Researcher: The target is the Holliday junction resolvase from Fervidicola ferrireducens.

Target sequence: MEYHFVIPGRPVPAPRMTNKSKFVRPEALRYLEYKEKIGWFAQKSGVTKIDTDIEVECRFFINGGREPDIDKLVKAILDGLNGIAWSDDSKVRRIIAEKLGSKTEYAEVMIREYQLQNR

Starting minibinder: QNLGKPRMSLYAIPMPTDDPNIVEFNLSLRVEVLGKEKTFPATVIVPDDFKKGVKKTRAAVEKLKKEGEAWAKKVLQ

Structure prediction before any mutation:
Amino acid sequence: MEYHFVIPGRPVPAPRMTNKSKFVRPEALRYLEYKEKIGWFAQKSGVTKIDTDIEVECRFFINGGREPDIDKLVKAILDGLNGIAWSDDSKVRRIIAEKLGSKTEYAEVMIREYQLQNR
Amino acid sequence: QNLGKPRMSLYAIPMPTDDPNIVEFNLSLRVEVLGKEKTFPATVIVPDDFKKGVKKTRAAVEKLKKEGEAWAKKVLQ
Repeated sequence: MEYHFVIPGRPVPAPRMTNKSKFVRPEALRYLEYKEKIGWFAQKSGVTKIDTDIEVECRFFINGGREPDIDKLVKAILDGLNGIAWSDDSKVRRIIAEKLGSKTEYAEVMIREYQLQNR
Repeated sequence: QNLGKPRMSLYAIPMPTDDPNIVEFNLSLRVEVLGKEKTFPATVIVPDDFKKGVKKTRAAVEKLKKEGEAWAKKVLQ
């Protein structure tokens, strides 16, 4: 089974976390909420665990402003889908990611079995 | 090696409704086997209750999978 689904709203990056913070910062709270949203939309979209090696494709549609770093956006997707679309992040063998300009903000996610290529 | 094995792709597009707490999901299961393909549509109105929403979507997906498998078996005959 291959999945293609959407997470509405402006994509939120994984924050730079340090062990020195004793209080939850507003950016960390927004990230935790977005991570839960990713998992909720995946499950409501019919996503179930794939138990093979995985390829993930992400497209992030952003309407200007200070654009988050793409690696932090990918981290948010992996964190949000861990334990939902796969048992562990080590199952992910390939990631394809894009940031795109758009008036409507959302993330588009595709999840498929990773197929070994002949050489 | 992929001859005779159906490939299935599930597409889920959320659409807003007049109620901001209710989302309409347009589901499409694309099934491909022996170079032939067919798409099986469904629409699911997902309630605000998370557990009910997940259960309702999963039931719709299982129905689509059964339709797709039956079609694929006919193609393989």

Modeller: All structures and binding outcomes here are computed predictions, not measurements.

Researcher: Would swapping the binder's A to N at position 12 make it bind more weakly than the starting design, or more strongly?

Modeller: More weakly, the prediction says. A12, in the binder's first strand, makes a backbone hydrogen bond with target H4 and rests against target S45. With asparagine, no reliable bound arrangement emerges, perhaps because the larger side chain crowds that spot. The starting design remains the current lead.

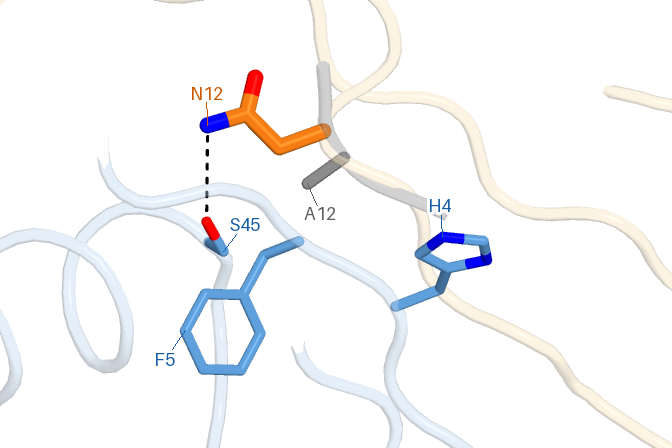
A to N at position 12, with the old side chain gray, the new one orange, and target H4, F5 and S45 blue. The close-ups each come from a single predicted structure, whose polar contacts are dashed; the description keeps to bonds found in a majority of the models.

Researcher: Is it fair to say that S to H at position 9 outperforms the current lead?

Modeller: No, it is predicted to underperform. S9, also in the first strand, hydrogen-bonds to target E2. The variant cannot be placed with confidence; a bulky ring may be unable to reproduce the small hydroxyl's bond.

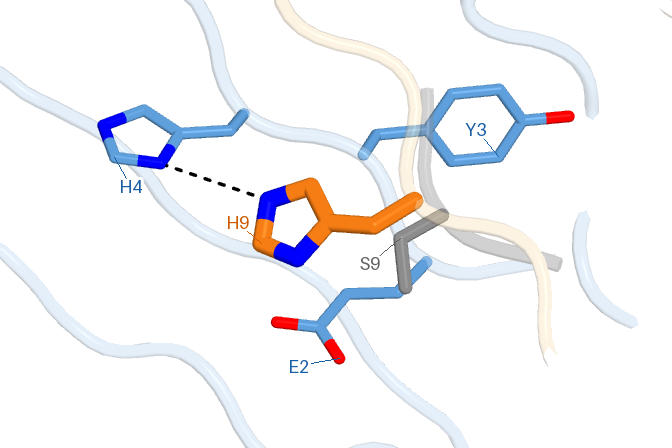
S to H at position 9, with target E2, Y3 and H4.

Researcher: Does L to Q at position 27 hurt binding?

Modeller: Yes, it hurts predicted binding, and the binder's placement becomes uncertain. L27, in the second strand, only grazes target S45, so its contacts hardly explain the loss. Leucine may help hold the binder's own fold together.

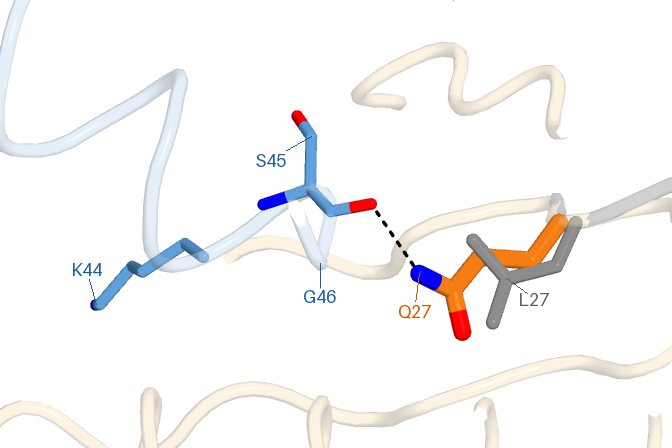
L to Q at position 27, with target K44, S45 and G46.

Researcher: If A to S at position 12 went in, would the complex be more or less stable?

Modeller: More stable, as modelled. Serine keeps the backbone bond with target H4 and the packing against target S45, and adds a hydrogen bond to S45. Its hydroxyl seems small enough to fit while finding a polar partner. This variant becomes the current lead.

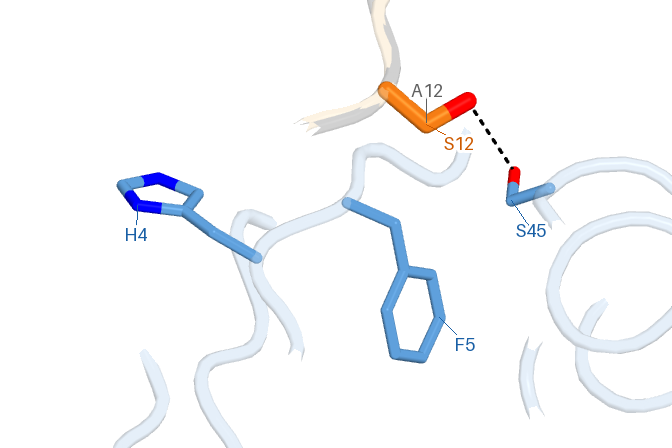
A to S at position 12, with target H4, F5 and S45.

Researcher: Would T to Y at position 57 strengthen the binder's grip?

Modeller: No, the predicted grip is far weaker. T57, in the binder's helix, hydrogen-bonds to the backbone of target K44 and lies against K44 and S45. Tyrosine gives no convincing complex. It also has a hydroxyl, but carries it on a long ring that probably cannot fit so near the target's helix.

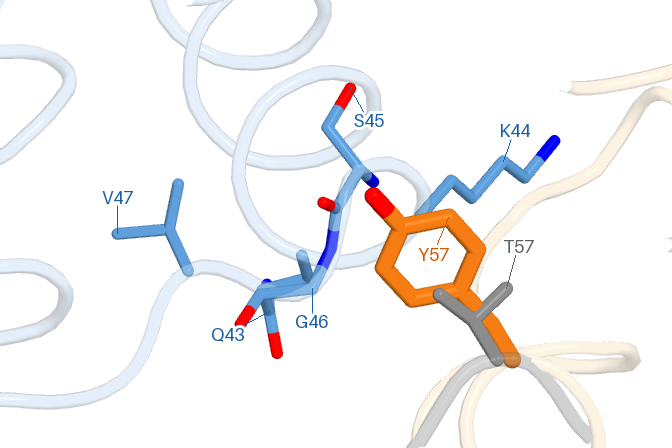
T to Y at position 57, laid onto the earlier design's pose, with target Q43 through V47.

Researcher: Quick check on L to F at position 10: gain, loss, or wash?

Modeller: A predicted loss. Both residues form backbone bonds with target E2 and H4 and touch target Y3, but phenylalanine loses target G46. Elsewhere, binder F25 leaves target S45, binder L29 leaves target M1, and binder F50 trades target Q43 for E36, K37 and F41. The larger ring seems to shift how the binder sits.

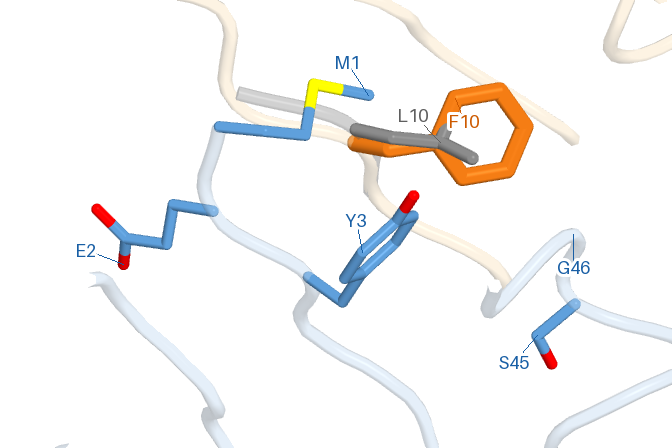
L to F at position 10, with target M1, E2, Y3, S45 and G46.

Researcher: Would the variant with F to L at position 25 bind more weakly than the current lead, or more strongly?

Modeller: More weakly, by the prediction. From the second strand, F25 covers target F41, K44 and S45, whereas leucine only brushes the last two. Binder P14 also loses target F41, and binder V54 replaces V46 against target K44. Leucine is hydrophobic too, but apparently lacks the ring's reach.

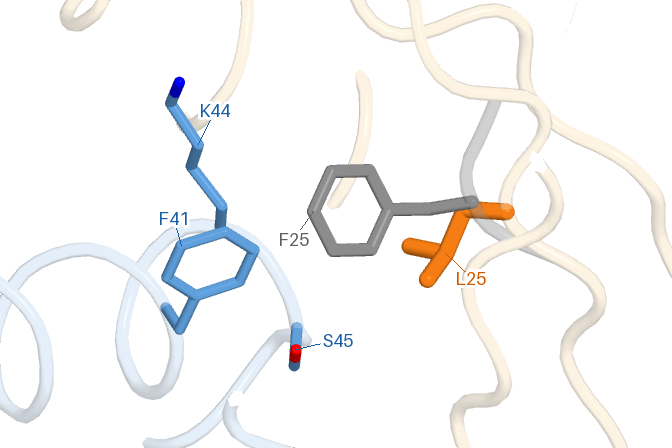
F to L at position 25, with target F41, K44 and S45.

Researcher: Does pairing L to Q at position 10 with V to S at position 54 outperform the current lead?

Modeller: No, it is predicted to fall far short, with no dependable docking. In the lead, L10 packs against target Y3 and G46, and V54, in the helix, against target Q43. Polar replacements plausibly spoil that packing, though the swaps' effects cannot be separated.

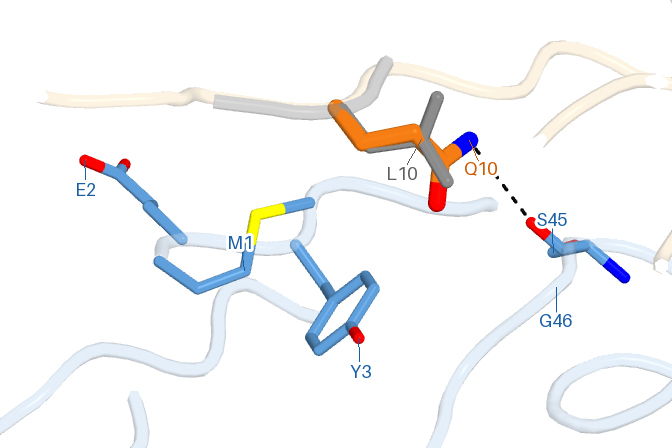
L to Q at position 10, with target M1, E2, Y3, S45 and G46.

Researcher: Does F to S at position 25, together with V to L at position 54, hurt binding?

Modeller: Yes, computed binding suffers badly, and no clear bound position remains. Serine removes the ring that meets target F41, K44 and S45, while leucine adds bulk beside target Q43. Losing the ring is a reasonable suspect, given the earlier swap at 25, but either change could contribute.

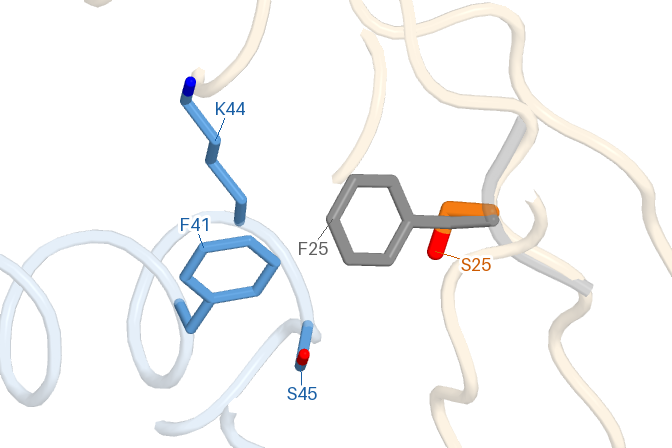
F to S at position 25, laid onto the earlier design's pose, with target F41, K44 and S45.

Researcher: With L to I at position 10, would the complex be more or less stable?

Modeller: Much less stable, as predicted, with no trustworthy placement. Isoleucine matches leucine in size but branches closer to the backbone, which may not suit the space by target Y3 and G46. The contacts alone don't explain so large a drop.

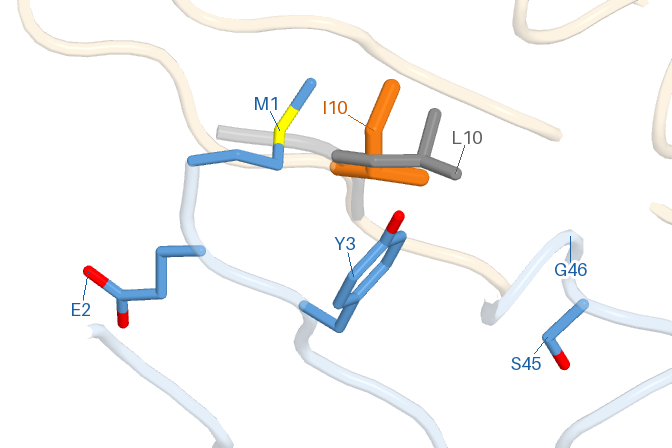
L to I at position 10, with target M1, E2, Y3, S45 and G46.

Researcher: Would Y to T at position 11 strengthen the grip?

Modeller: No, modelled binding stays roughly where it was. Either residue at this first-strand position leans on target H4, suggesting the ring is dispensable. Binder S12's hydrogen bond to target S45 moves to that residue's backbone. The current lead keeps Y11.

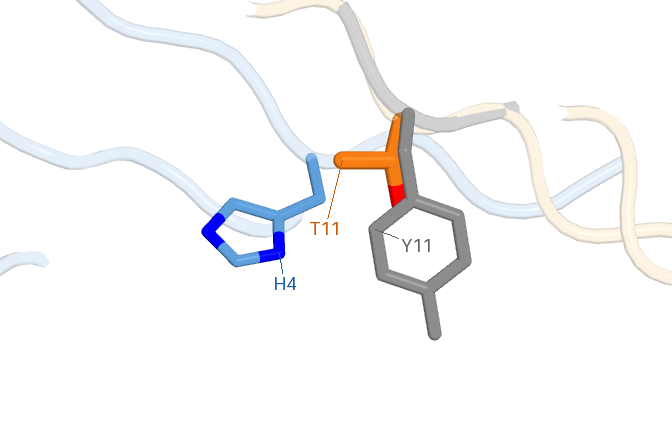
Y to T at position 11, with target H4.

Researcher: S to L at position 12: gain, loss, or wash?

Modeller: A large predicted loss, leaving no credible complex. Leucine lacks the hydroxyl for bonding to target S45, and its bulk probably pushes the binder's strand away from target H4. That fits the asparagine result.

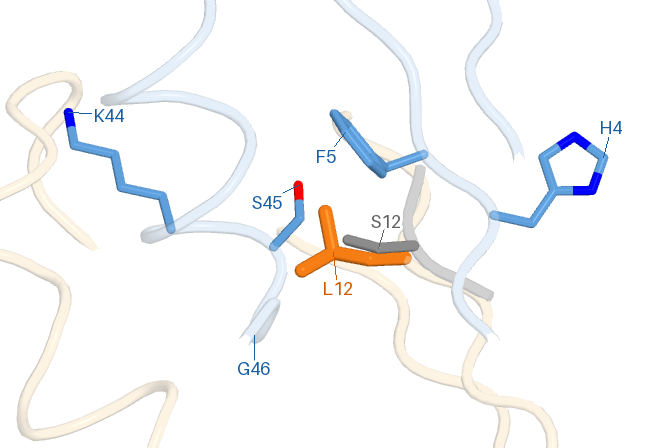
S to L at position 12, laid onto the earlier design's pose, with target H4, F5, K44, S45 and G46.

Researcher: Would M to K at position 8 make binding weaker or stronger?

Modeller: Far weaker is the expectation. M8, in the first strand, lies against target M1 and shares a backbone bond with target E2. Lysine leaves the docking unresolved; its charged tip is probably a poor partner for the target's nonpolar methionine.

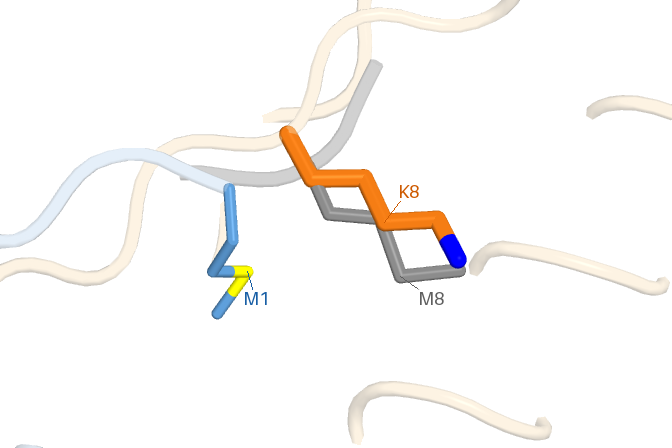
M to K at position 8, with target M1.

Researcher: Is it fair to say that L to P at position 27, plus T to R at position 57, outperforms the current lead?

Modeller: No, it is predicted to do far worse, and cannot be reliably positioned. L27 has only a glancing contact with target S45, but proline tends to disrupt strands. Arginine may be too long to copy T57's bond to the backbone of target K44. Neither swap can be blamed alone.

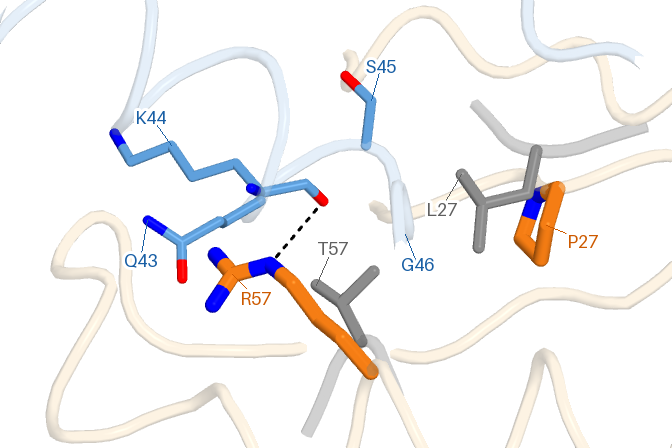
T to R at position 57 and L to P at position 27, with target Q43 through G46.

Researcher: Does M to F at position 8, combined with F to M at position 50, hurt binding?

Modeller: No, it helps in the prediction. F8 retains the contact with target M1 and the backbone bond with target E2. In a binder loop, F50 lies against target W40, Q43 and K44, whereas M50 meets E36, K37 and W40. Binder P47 also gains a backbone hydrogen bond to target K44. Position 8 stays nonpolar, and flexible methionine may let the loop settle differently, but the credit belongs to the pair. Both swaps join S12 in the current lead.

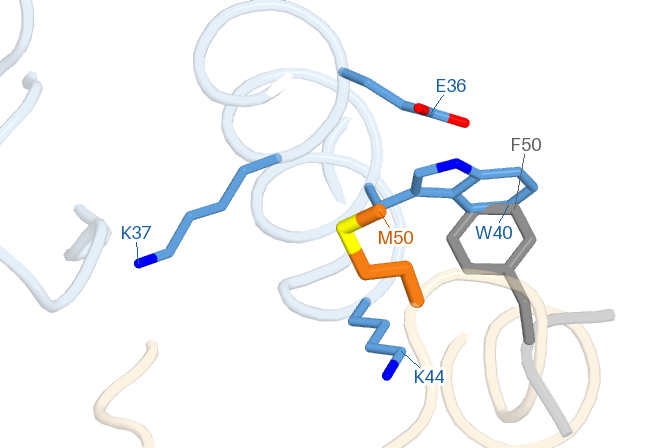
F to M at position 50, with the old binder laid onto the new pose beside target E36, K37, W40 and K44.

Researcher: If S to G at position 12 went in, would the complex be more or less stable?

Modeller: More stable, as computed. Glycine gives up serine's contacts with target S45, but its backbone bonds with target V6 as well as H4. Binder I13 now touches target V6, binder L27 packs against target S45, and binder M50 takes over from P47 in bonding to target K44. Binder V54 and T57 lose their packing with target Q43 and S45, respectively. Having no side chain may let the strands draw closer and pair further along. This variant becomes the current lead.

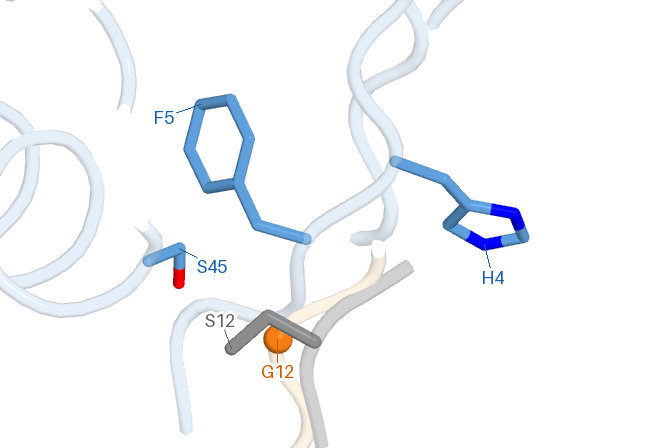
S to G at position 12, with target H4, F5 and S45.

Researcher: Which design is best overall?

Modeller: That one, which is predicted to bind far better than the start. It carries M to F at position 8, A to G at position 12 and F to M at position 50.

Final sequence: QNLGKPRFSLYGIPMPTDDPNIVEFNLSLRVEVLGKEKTFPATVIVPDDMKKGVKKTRAAVEKLKKEGEAWAKKVLQ

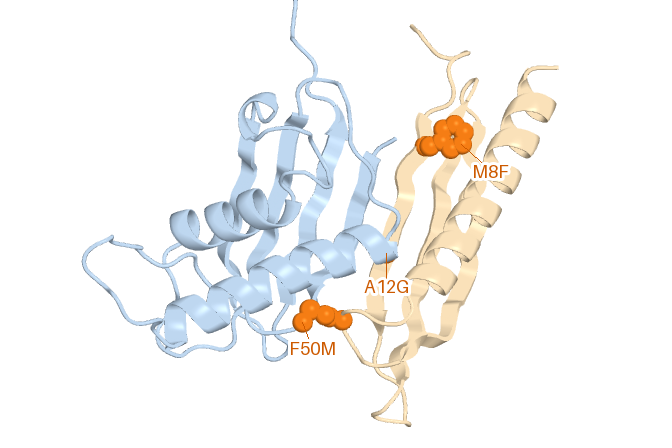
The whole final complex, with the target pale blue, the binder pale orange, and side chains that differ from the start as orange spheres.

Researcher: What does this target want from a binder?

Modeller: The predictions favor a strand that pairs backbone to backbone with target E2, H4 and V6, here through binder positions 8, 10 and 12. They prefer a nonpolar side chain at 8, against target M1, and leucine at 10, against target Y3 and G46. Position 12 should be tiny: glycine does best, then serine, then alanine. Serine beats histidine at 9, while 11 accepts tyrosine or threonine.

They also favor covering the target's helix, with an aromatic ring at binder 25 against target F41 and K44, and a compact threonine at 57 bonding to the backbone of target K44. Methionine at 50 lies along target E36, K37 and W40, though its benefit is seen only alongside F8. The final model also has a salt bridge from binder K51 to target E36 and a hydrogen bond from binder R58 to target Q43, neither tested by a swap.

The changes to avoid, on these predictions, are bulk at 12 or 57, lysine at 8, a smaller side chain at 25, glutamine at 27, and even seemingly mild replacements for leucine at 10.